The target is a protein of the OsmC family, a group known for members that break down organic hydroperoxides; the chain shown may be only one domain of it. The binder is a nanobody, a single antibody domain that reaches its target mainly through three loops, CDR1, CDR2 and CDR3. Every structure and outcome here is computed; nothing has been measured in an assay.

Target sequence: MRSDPVTTSGSASPPLSGAVGAAHPVRAVHRGGDRFDINVRGHIIRTDQPASDGGEDTGPTPTELFVASLTGCVAFYVRRYLERHGLPTDGLAVEAEFAMGSRPARVARIEVRITVPAGVPVERRGPLLAVASHCTVHNSLTSAPDVSVAFAGGLGH

Starting nanobody: QVQLVESGGGLVQAGGSLRLSCAASGFTDSIDIMAWYRQAPGKEREWVAAIKVGTGITRYADSVKGRFTISRDNAKNTVYLQMNSLKPEDTAVYYCNVKIKLADYESIDYWGQGTQVTVSA

Computed backbone of the complex, before any changes:
Amino acid sequence: MRSDPVTTSGSASPPLSGAVGAAHPVRAVHRGGDRFDINVRGHIIRTDQPASDGGEDTGPTPTELFVASLTGCVAFYVRRYLERHGLPTDGLAVEAEFAMGSRPARVARIEVRITVPAGVPVERRGPLLAVASHCTVHNSLTSAPDVSVAFAGGLGH
Amino acid sequence: QVQLVESGGGLVQAGGSLRLSCAASGFTDSIDIMAWYRQAPGKEREWVAAIKVGTGITRYADSVKGRFTISRDNAKNTVYLQMNSLKPEDTAVYYCNVKIKLADYESIDYWGQGTQVTVSA
């Protein structure tokens, strides 16, 4: 599976149409031990490690946060579909389980389960799975982003 | 060649004390965490206490806080578990654990053979 080519920004005038948009910063700052505070648009997300691994257990691990972002994204898309169709949203829940793979260490499998609210007709289940399977985070897994890593004072992160 | 040798288990009455020790030898890599786990009959192995080798920071499961103390002899790579105010619910095989942490959700774990602790009413 491949993503379509992307037009880089930096065109003359007028601004590029269909180009990669503006950067959206995310910043992690060390707070001691295995704790980090991650700032996203002024919101703080804490990551840490479990006590059994020498952490303080003050927040999820980065791996857990990765799976949590998919879980939340599925929930957002399902809720929006229900709302747009005048369907009930009370009782909507989305749960995920994940398993690690090796060589390299990675999240190898994620199973997502949707608890559909009472009163949603059974014929909506197909469309609900479709929107859940095409949420932004899911798309970013199937059409992987370009990732580069550099030291500050140069390109990128 | 890596060895973890536990000692100090035994039979004790409720309210009593025991001190477990675990001697670690044969490690060529830096040890990150030394810990104790326990497994009661018919139950899953559960974490009890940990000490982070580099900092000396200790952490405890809620069920043992205030009763158990983990400590370490830096010179000998020996970890101890002082168990006070023992309850019948503390009856289990206690296992020494050494971790070399590689990444989030990835470590090399070494386990001892276990030592039995039995707390009678």
């Amino acid at each position: 599976m491949r993503s379509d080519p992307v037009t880089t920004s930096g065109s003359a005038s007028p601004p590029l149409s269909g180009a990669v948009g503006a950067a959206h910063p995310v910043r992690a700052v060390h707070r001691g031990g295995d704790r980090f505070d991650i700032n996203v648009r002024g919101h703080i997300i804490r990551t840490d490690q479990p006590a059994s691994d020498g952490g303080e257990d003050t927040g999820p691990t980065p791996t857990e946060l990765f799976v949590a972002s998919l879980t939340g994204c599925v929930a957002f898309y399902v809720r929006r579909y229900l709302e747009r169709h005048g369907l009930p949203t009370d009782g909507l829940a989305v749960e995920a389980e994940f398993a690690m793979g090796s060589r390299p260490a990675r999240v190898a499998r994620i199973e997502v389960r949707i608890t559909v609210p009472a009163g949603v007709p059974v014929e909506r289940r197909g469309p609900l799975l479709a929107v859940a399977s095409h949420c932004t985070v899911h798309n970013s897994l199937t059409s992987a982003p370009d990732v580069s890593v550099a030291f500050a004072g140069g390109l990128g992160h | 060649q890596v060895q973890l040798v536990e000692s100090g288990g035994g039979l004790v009455q409720a309210g009593g004390s025991l001190r477990l020790s675990c001697a670690a030898s044969g490690f060529t890599d830096s040890i990150d965490i030394m810990a104790w786990y326990r497994q009661a009959p018919g139950k899953e192995r559960e974490w009890v206490a940990a000490i982070k080798v580099g900092t000396g920071i200790t952490r405890y499961a809620d069920s043992v806080k205030g009763r158990f103390t983990i400590s370490r002899d830096n010179a000998k790579n020996t970890v101890y578990l002082q168990m006070n105010s023992l309850k019948p619910e503390d009856t289990a095989v206690y296992y020494c654990n050494v971790k070399i942490k590689l990444a989030d959700y990835e470590s090399i774990d070494y386990w001892g053979q276990g030592t039995q602790v039995t707390v009678s009413a």

Residues are numbered sequentially along each chain, not by an antibody scheme. The target site is mostly loops, with a short helical stretch and two strand residues. It offers acids (Asp34, Asp53, Glu56, Glu64), a small flexible patch (Gly54, Gly55), threonines (Thr61, Thr63) and a greasy spot (Phe98, Met100).

In the starting model, the binder's Lys52 and Arg59 (CDR2) and Lys101 (CDR3) form salt bridges with target Asp34, Glu56 and Asp53. Ile33 (CDR1) lies against Asp53, and framework Trp47 covers Ala51 and Ser52. In CDR3, Asp104 hydrogen-bonds to Thr61 and Thr63, Tyr105 spans Thr61 to Met100 and hydrogen-bonds to Glu64, and Glu106 rests on Ala105. This is the first working design.

Q: In CDR3, what do Leu102Gly and Glu106Asn do together?

A: The mutant underperforms the working design in silico, which stays unchanged. Leu102 has no lasting contact to lose, while Glu106 sits against target Ala105. The mutant's placement is too uncertain to read new contacts. Asn106 lacks the acid's charge, which may matter, but the pair isn't separated.

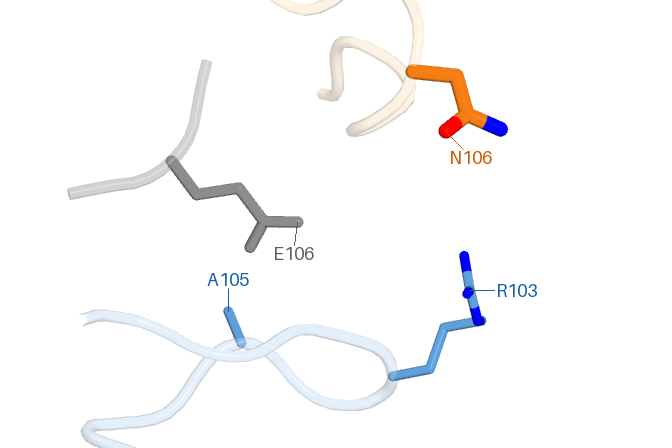
Binder change Glu106Asn near target Arg103 and Ala105, with the old side chain gray, the new one orange and the target's residues blue. Here and below, any dashes link polar atoms that lie close in one sampled model; the description keeps to bonds found in a majority of the models.

Q: What if two basic residues change, Arg59His in CDR2 and Lys101Thr in CDR3?

A: Predicted affinity falls sharply, and the working design stands. Arg59 and Lys101 pair with target Glu56 and Asp53. No reliable pose shows what replaces those bridges. Threonine is uncharged and histidine is mostly so at neutral pH, so weaker attraction to the acids is a plausible cause.

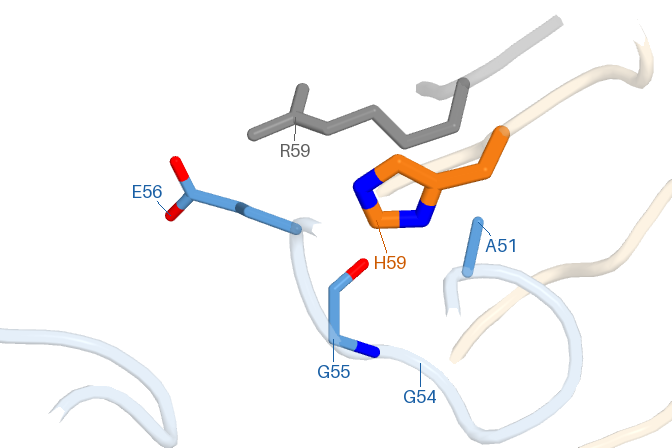
Binder change Arg59His beside target Ala51, Gly54, Gly55 and Glu56.

Q: How does the mutant with Ile33Gln (CDR1), Arg59His (CDR2) and Tyr105Phe (CDR3) compare?

A: It is predicted to be strongly deleterious, so nothing is carried forward. The original residues cover Asp53, bridge to Glu56, and span the Thr61 to Met100 surface. The mutant's own contacts can't be read with confidence. Phenylalanine has no hydroxyl, so it can't replace tyrosine's hydrogen bond to Glu64, which may be part of the loss.

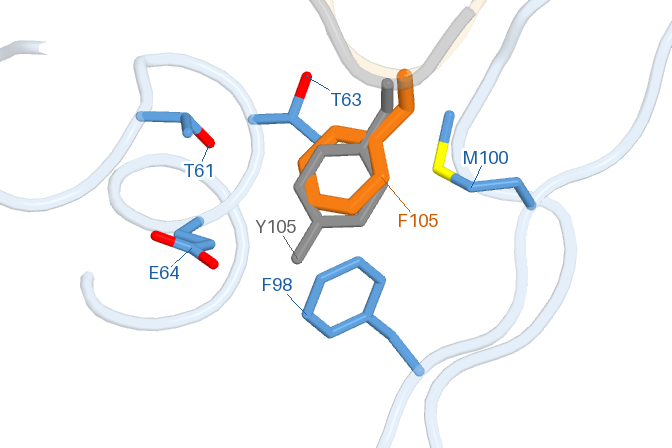
Binder change Tyr105Phe among target Thr61, Thr63, Glu64, Phe98 and Met100.

Q: What follows from Ile33Leu (CDR1) with Lys101Thr and Tyr105Lys (both CDR3)?

A: The mutant is predicted to be neutral, about level with the working design, which is kept. Leu33 still covers Asp53, but Thr101 loses the bridge to that residue and Lys105 only grazes Ala105. The whole pose shifts, and Arg59 and Asp104 lose contacts too. These losses don't explain why the prediction holds level.

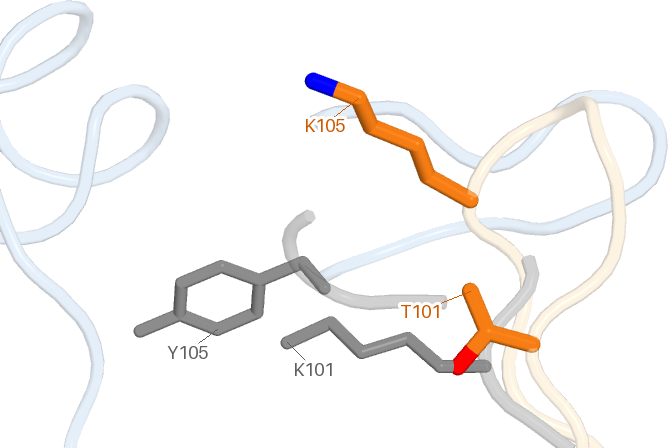
Binder changes Tyr105Lys and Lys101Thr, with no target residue close enough to be drawn.

Q: What do Arg59Pro in CDR2 and Tyr105Trp in CDR3 do?

A: They are predicted to impair binding badly, and the working design remains. Arg59 bridges to Glu56; Tyr105 covers the threonines, Phe98 and Met100 and bonds to Glu64. The new side chains can't be placed dependably. Tryptophan keeps the aromatic character but is bulkier, so it may fit poorly, though proline's removal of a charge is an equal suspect.

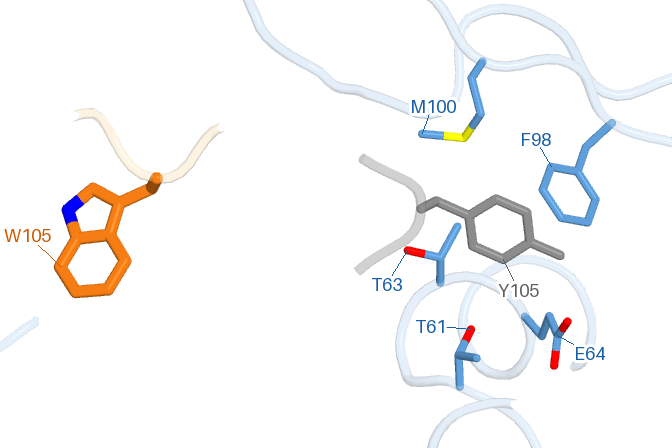
Binder change Tyr105Trp among target Thr61, Thr63, Glu64, Phe98 and Met100.

Q: And Ile33Val (CDR1), Lys101Arg and Asp104Asn (both CDR3), all fairly conservative?

A: The mutant underperforms by a wide margin in silico and is set aside. Ile33 and Lys101 both meet Asp53, while Asp104 bonds to Thr61 and Thr63. The model offers no firm view of the replacements. Asparagine is close to aspartate in size but uncharged, so the lost charge may count; the mutant can't single it out.

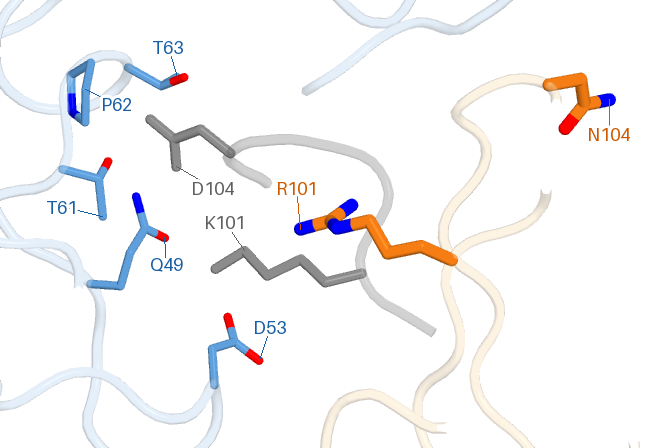
Binder changes Asp104Asn and Lys101Arg near target Gln49, Asp53, Thr61, Pro62 and Thr63.

Q: What if Arg59Lys (CDR2) joins Asp104Lys and Tyr105Ile (both CDR3)?

A: Predicted affinity drops steeply, leaving the working design in place. The starting residues supply the Glu56 bridge, the threonine bonds and the broad tyrosine contact. No new contact can be trusted here. Asp104Lys reverses a charge where the acid had been bonding to threonines, a likely but unproven contributor.

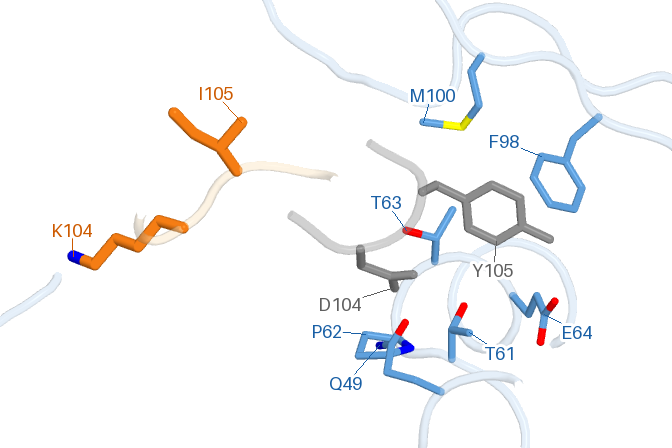
Binder changes Tyr105Ile and Asp104Lys near target Gln49, Thr61, Thr63, Glu64, Phe98 and Met100.

Q: How does Asp32Ser (CDR1) with Ile57Val (CDR2) and Tyr105Asn (CDR3) fare?

A: The mutant outperforms in silico, and all three changes enter the working design. Residue 32 touches nothing lastingly before or after, and Val57 gains only a faint contact with Gly54. Asn105 gives up Glu64 and Phe98 but bonds to Thr61 and still meets Thr63 and Met100. Ala50 now rests on Ser52, while Asp104 loses its bond to Thr61. The contacts don't say which change helps.

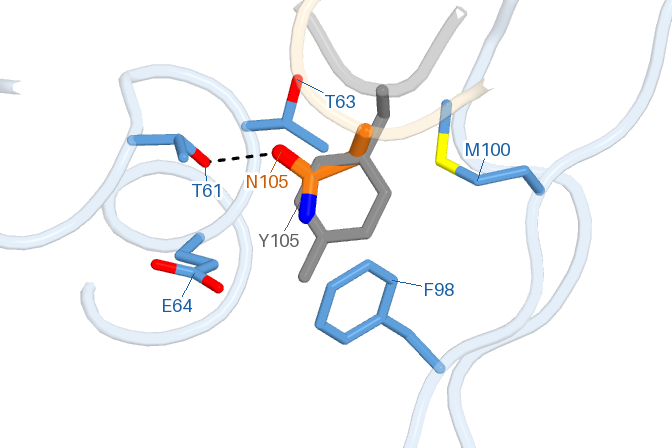
Binder change Tyr105Asn among target Thr61, Thr63, Glu64, Phe98 and Met100.

Q: What is the effect of Ile33Thr (CDR1), Asp104Glu and Glu106Asp (both CDR3)?

A: It is predicted to be deleterious, and the working design holds. There, Ile33 covers Asp53, Asp104 meets Thr61, Pro62 and Thr63, and Glu106 rests on Ala105. The mutant's contacts remain unresolved. Both CDR3 changes keep the negative charge and alter only length, so size may matter here.

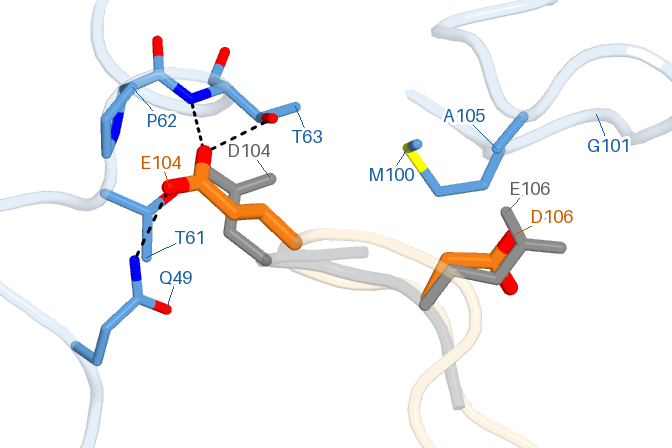
Binder changes Asp104Glu and Glu106Asp near target Gln49, Thr61, Pro62, Thr63 and Ala105.

Q: What about Ile33Gly (CDR1), Ala50Asn (CDR2) and Glu106Gln (CDR3)?

A: Binding is predicted to be much weaker, and none of the changes is kept. Ile33, Ala50 and Glu106 lie against Asp53, Ser52 and Ala105 respectively. Their replacements have no dependable placement. Glycine has no side chain with which to cover Asp53, one possible reason among three changes.

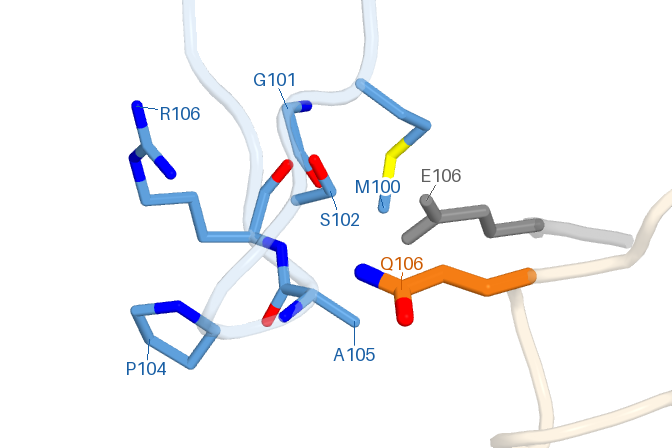
Binder change Glu106Gln near target Met100, Gly101, Ala105 and Arg106.

Q: What do Ile33Thr (CDR1), Arg59Gln (CDR2) and Ala103Pro (CDR3) bring?

A: The mutant is predicted to be severely deleterious; the working design continues. Arg59 now lies along Ala51 to Glu56 and its side chain bonds to the backbone of Gly54 and Gly55, while Ala103 just reaches Ala105. The replacement pose is too unsure to interpret. Glutamine is polar but shorter and uncharged, so it may not replace arginine's reach.

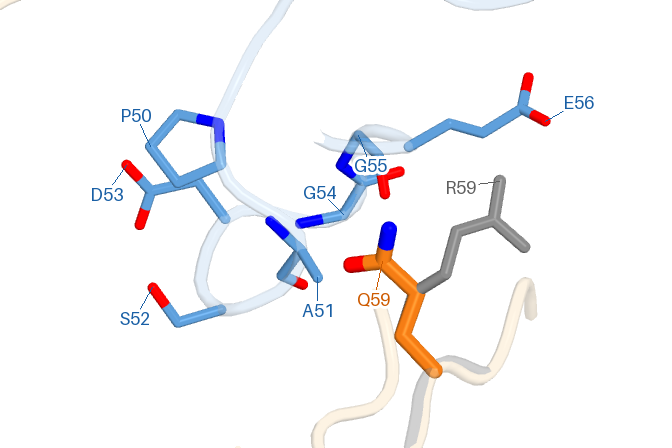
Binder change Arg59Gln near target Ala51, Asp53, Gly54, Gly55 and Glu56.

Q: Do Arg59Ser (CDR2), Asp104Glu and Glu106Thr (both CDR3) change the picture?

A: They do, for the worse: the mutant underperforms in silico and isn't adopted. Ser59 keeps only Ala51, losing the glycines and Glu56. Glu104 still bonds to Thr63 and adds Gln49, but loses Thr61. Thr106 swaps Ala105 for a slight touch on Met100, and Asn105 no longer rests on Thr61. Serine's small size probably explains its shorter reach.

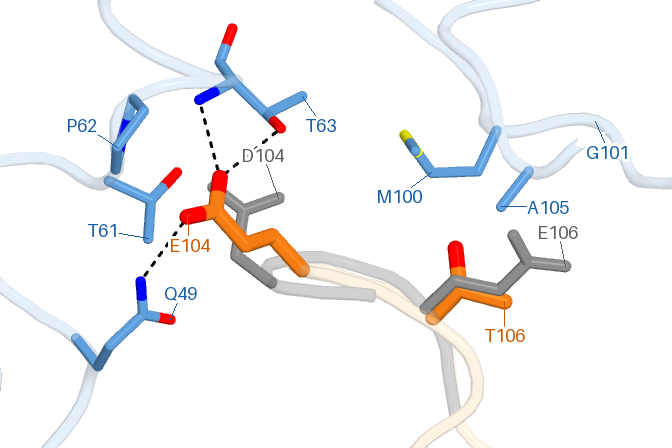
Binder changes Asp104Glu and Glu106Thr near target Gln49, Thr61, Pro62, Thr63, Met100 and Ala105.

Q: Within CDR3, what happens with Leu102Gly and Asn105Tyr?

A: Predicted affinity rises by a large step, and both changes join the working design. Tyr105 trades Asn105's bond to Thr61 for one to Glu64 and covers Phe98 as well as Thr63 and Met100. Gly102 makes no lasting contact. Nearby, Lys99 takes over the Asp53 bridge from Lys101, and Ala103 meets Gln49 and Asp53. Tyrosine's larger aromatic surface suits the greasy spot, though glycine's share is unknown.

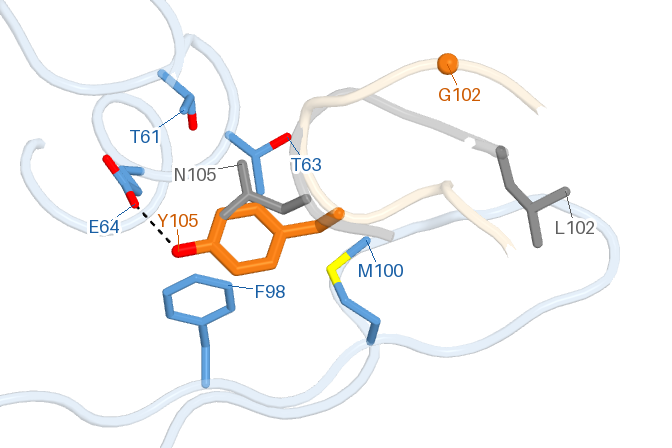
Binder changes Asn105Tyr and Leu102Gly near target Thr61, Thr63, Glu64, Phe98 and Met100.

Q: What of Lys99Arg and Tyr105Arg, both in CDR3?

A: The mutant is predicted to impair binding heavily, so the working design stays. Lys99 bridges to Asp53, and Tyr105 combines greasy contacts with the Glu64 bond. No credible pose shows what the arginines do. Arg105 could attract Glu64, but it lacks an aromatic ring for Phe98 and Met100, which may be the cost.

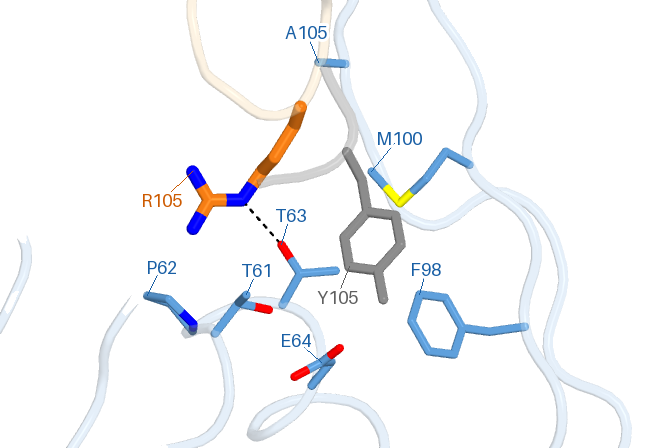
Binder change Tyr105Arg near target Thr63, Glu64, Phe98, Met100 and Ala105.

Q: How do Arg59Met (CDR2), Ala103Pro and Tyr105Ser (both CDR3) perform?

A: Far below the working design in silico, so they are dropped. Arg59 holds the glycine patch, Ala103 meets Gln49 and Asp53, and Tyr105 covers Thr63 to Met100. The mutant's contacts can't be established. Serine is much smaller than tyrosine and has no ring, so lost coverage is a reasonable inference.

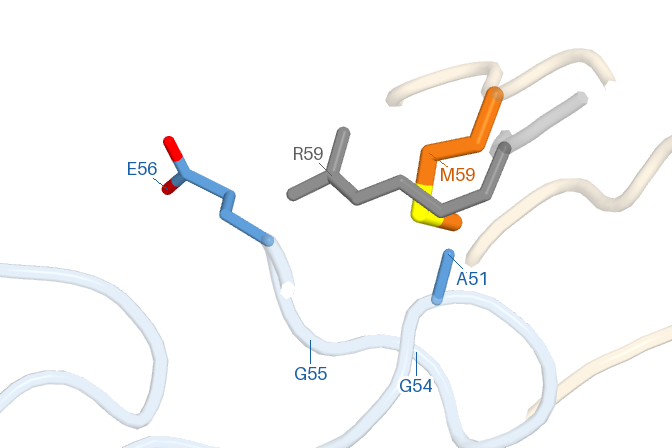
Binder change Arg59Met beside target Ala51, Gly54, Gly55 and Glu56.

Q: What do Ala50Val and Arg59Gly in CDR2 do alongside Lys99Arg in CDR3?

A: They are predicted to be strongly deleterious, and the working design is untouched. Val50 makes only faint contacts with Ala51, Ser52 and Gly54. Gly59 loses arginine's whole set of contacts, as expected of a residue without a side chain. Arg99 keeps the Asp53 bridge and adds a bond to the backbone of Ser52, so a lost bridge there doesn't explain the fall.

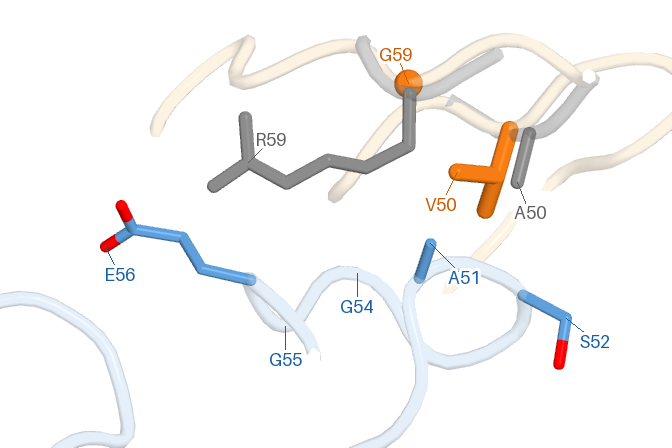
Binder changes Arg59Gly and Ala50Val near target Ala51, Ser52, Gly54, Gly55 and Glu56.

Q: What results from Val57Thr and Arg59Trp (both CDR2) with Asp104Ser (CDR3)?

A: Predicted affinity falls greatly, and no change is carried forward. Val57 only brushes Gly54, but Arg59 bonds to the glycine backbone and Asp104 bonds to Thr61 and Thr63, with its own backbone bonding to Gln49. The new arrangement is not reliably modelled. Serine lacks aspartate's charge, which may weaken that cluster.

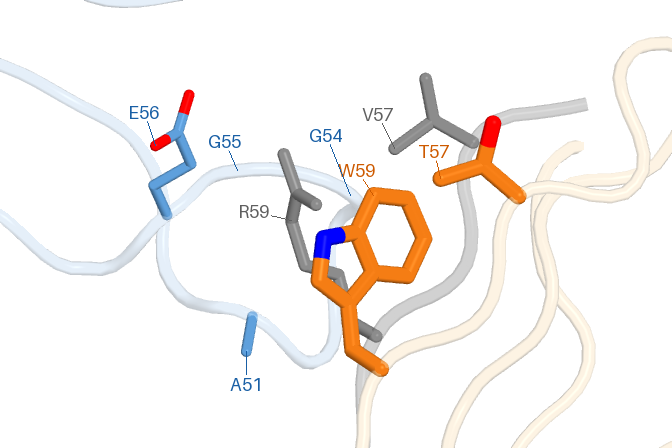
Binder changes Arg59Trp and Val57Thr near target Ala51, Gly54, Gly55 and Glu56.

The overall best is the working design reached with Leu102Gly and Asn105Tyr. It differs from the start by Asp32Ser, Ile57Val and Leu102Gly, with Tyr105 restored. It is predicted to outperform the start by a wide margin, with moderate confidence in its interface.

Final nanobody: QVQLVESGGGLVQAGGSLRLSCAASGFTDSISIMAWYRQAPGKEREWVAAIKVGTGVTRYADSVKGRFTISRDNAKNTVYLQMNSLKPEDTAVYYCNVKIKGADYESIDYWGQGTQVTVSA

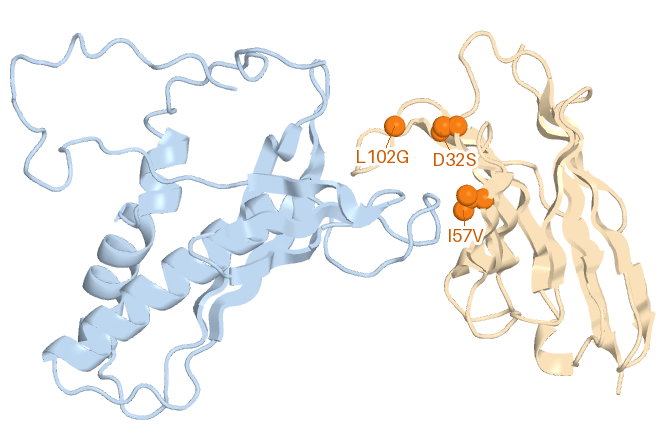
The whole final complex, with the target pale blue, the binder pale orange and the side chains that differ from the start shown as orange spheres.

What does this target want from a binder? The predictions favor a tyrosine at 105, with a ring for Phe98 and Met100 and a hydrogen bond to Glu64; asparagine is workable in one background, and lysine came out level only in a shifted pose. They favor aspartate at 104, by the threonines: neutral, reversed and longer replacements all sit in losing mutants. Arginine at 59 suits the glycine loop and its acidic neighbor, and no replacement there improves a design. Positive charge also suits Asp34 and Asp53, through Lys52, which is never varied, and Lys99. A greasy residue at 33 covers Asp53; leucine keeps that contact, while polar or tiny replacements appear only in losing mutants. Glu106 and Ala103 are best left alone, with proline at 103 a particular risk. Most changes came in groups, so these are leanings, not isolated effects. The gains also came with changes at 32, 57 and 102, which make little or no direct contact, and the contacts don't explain their role.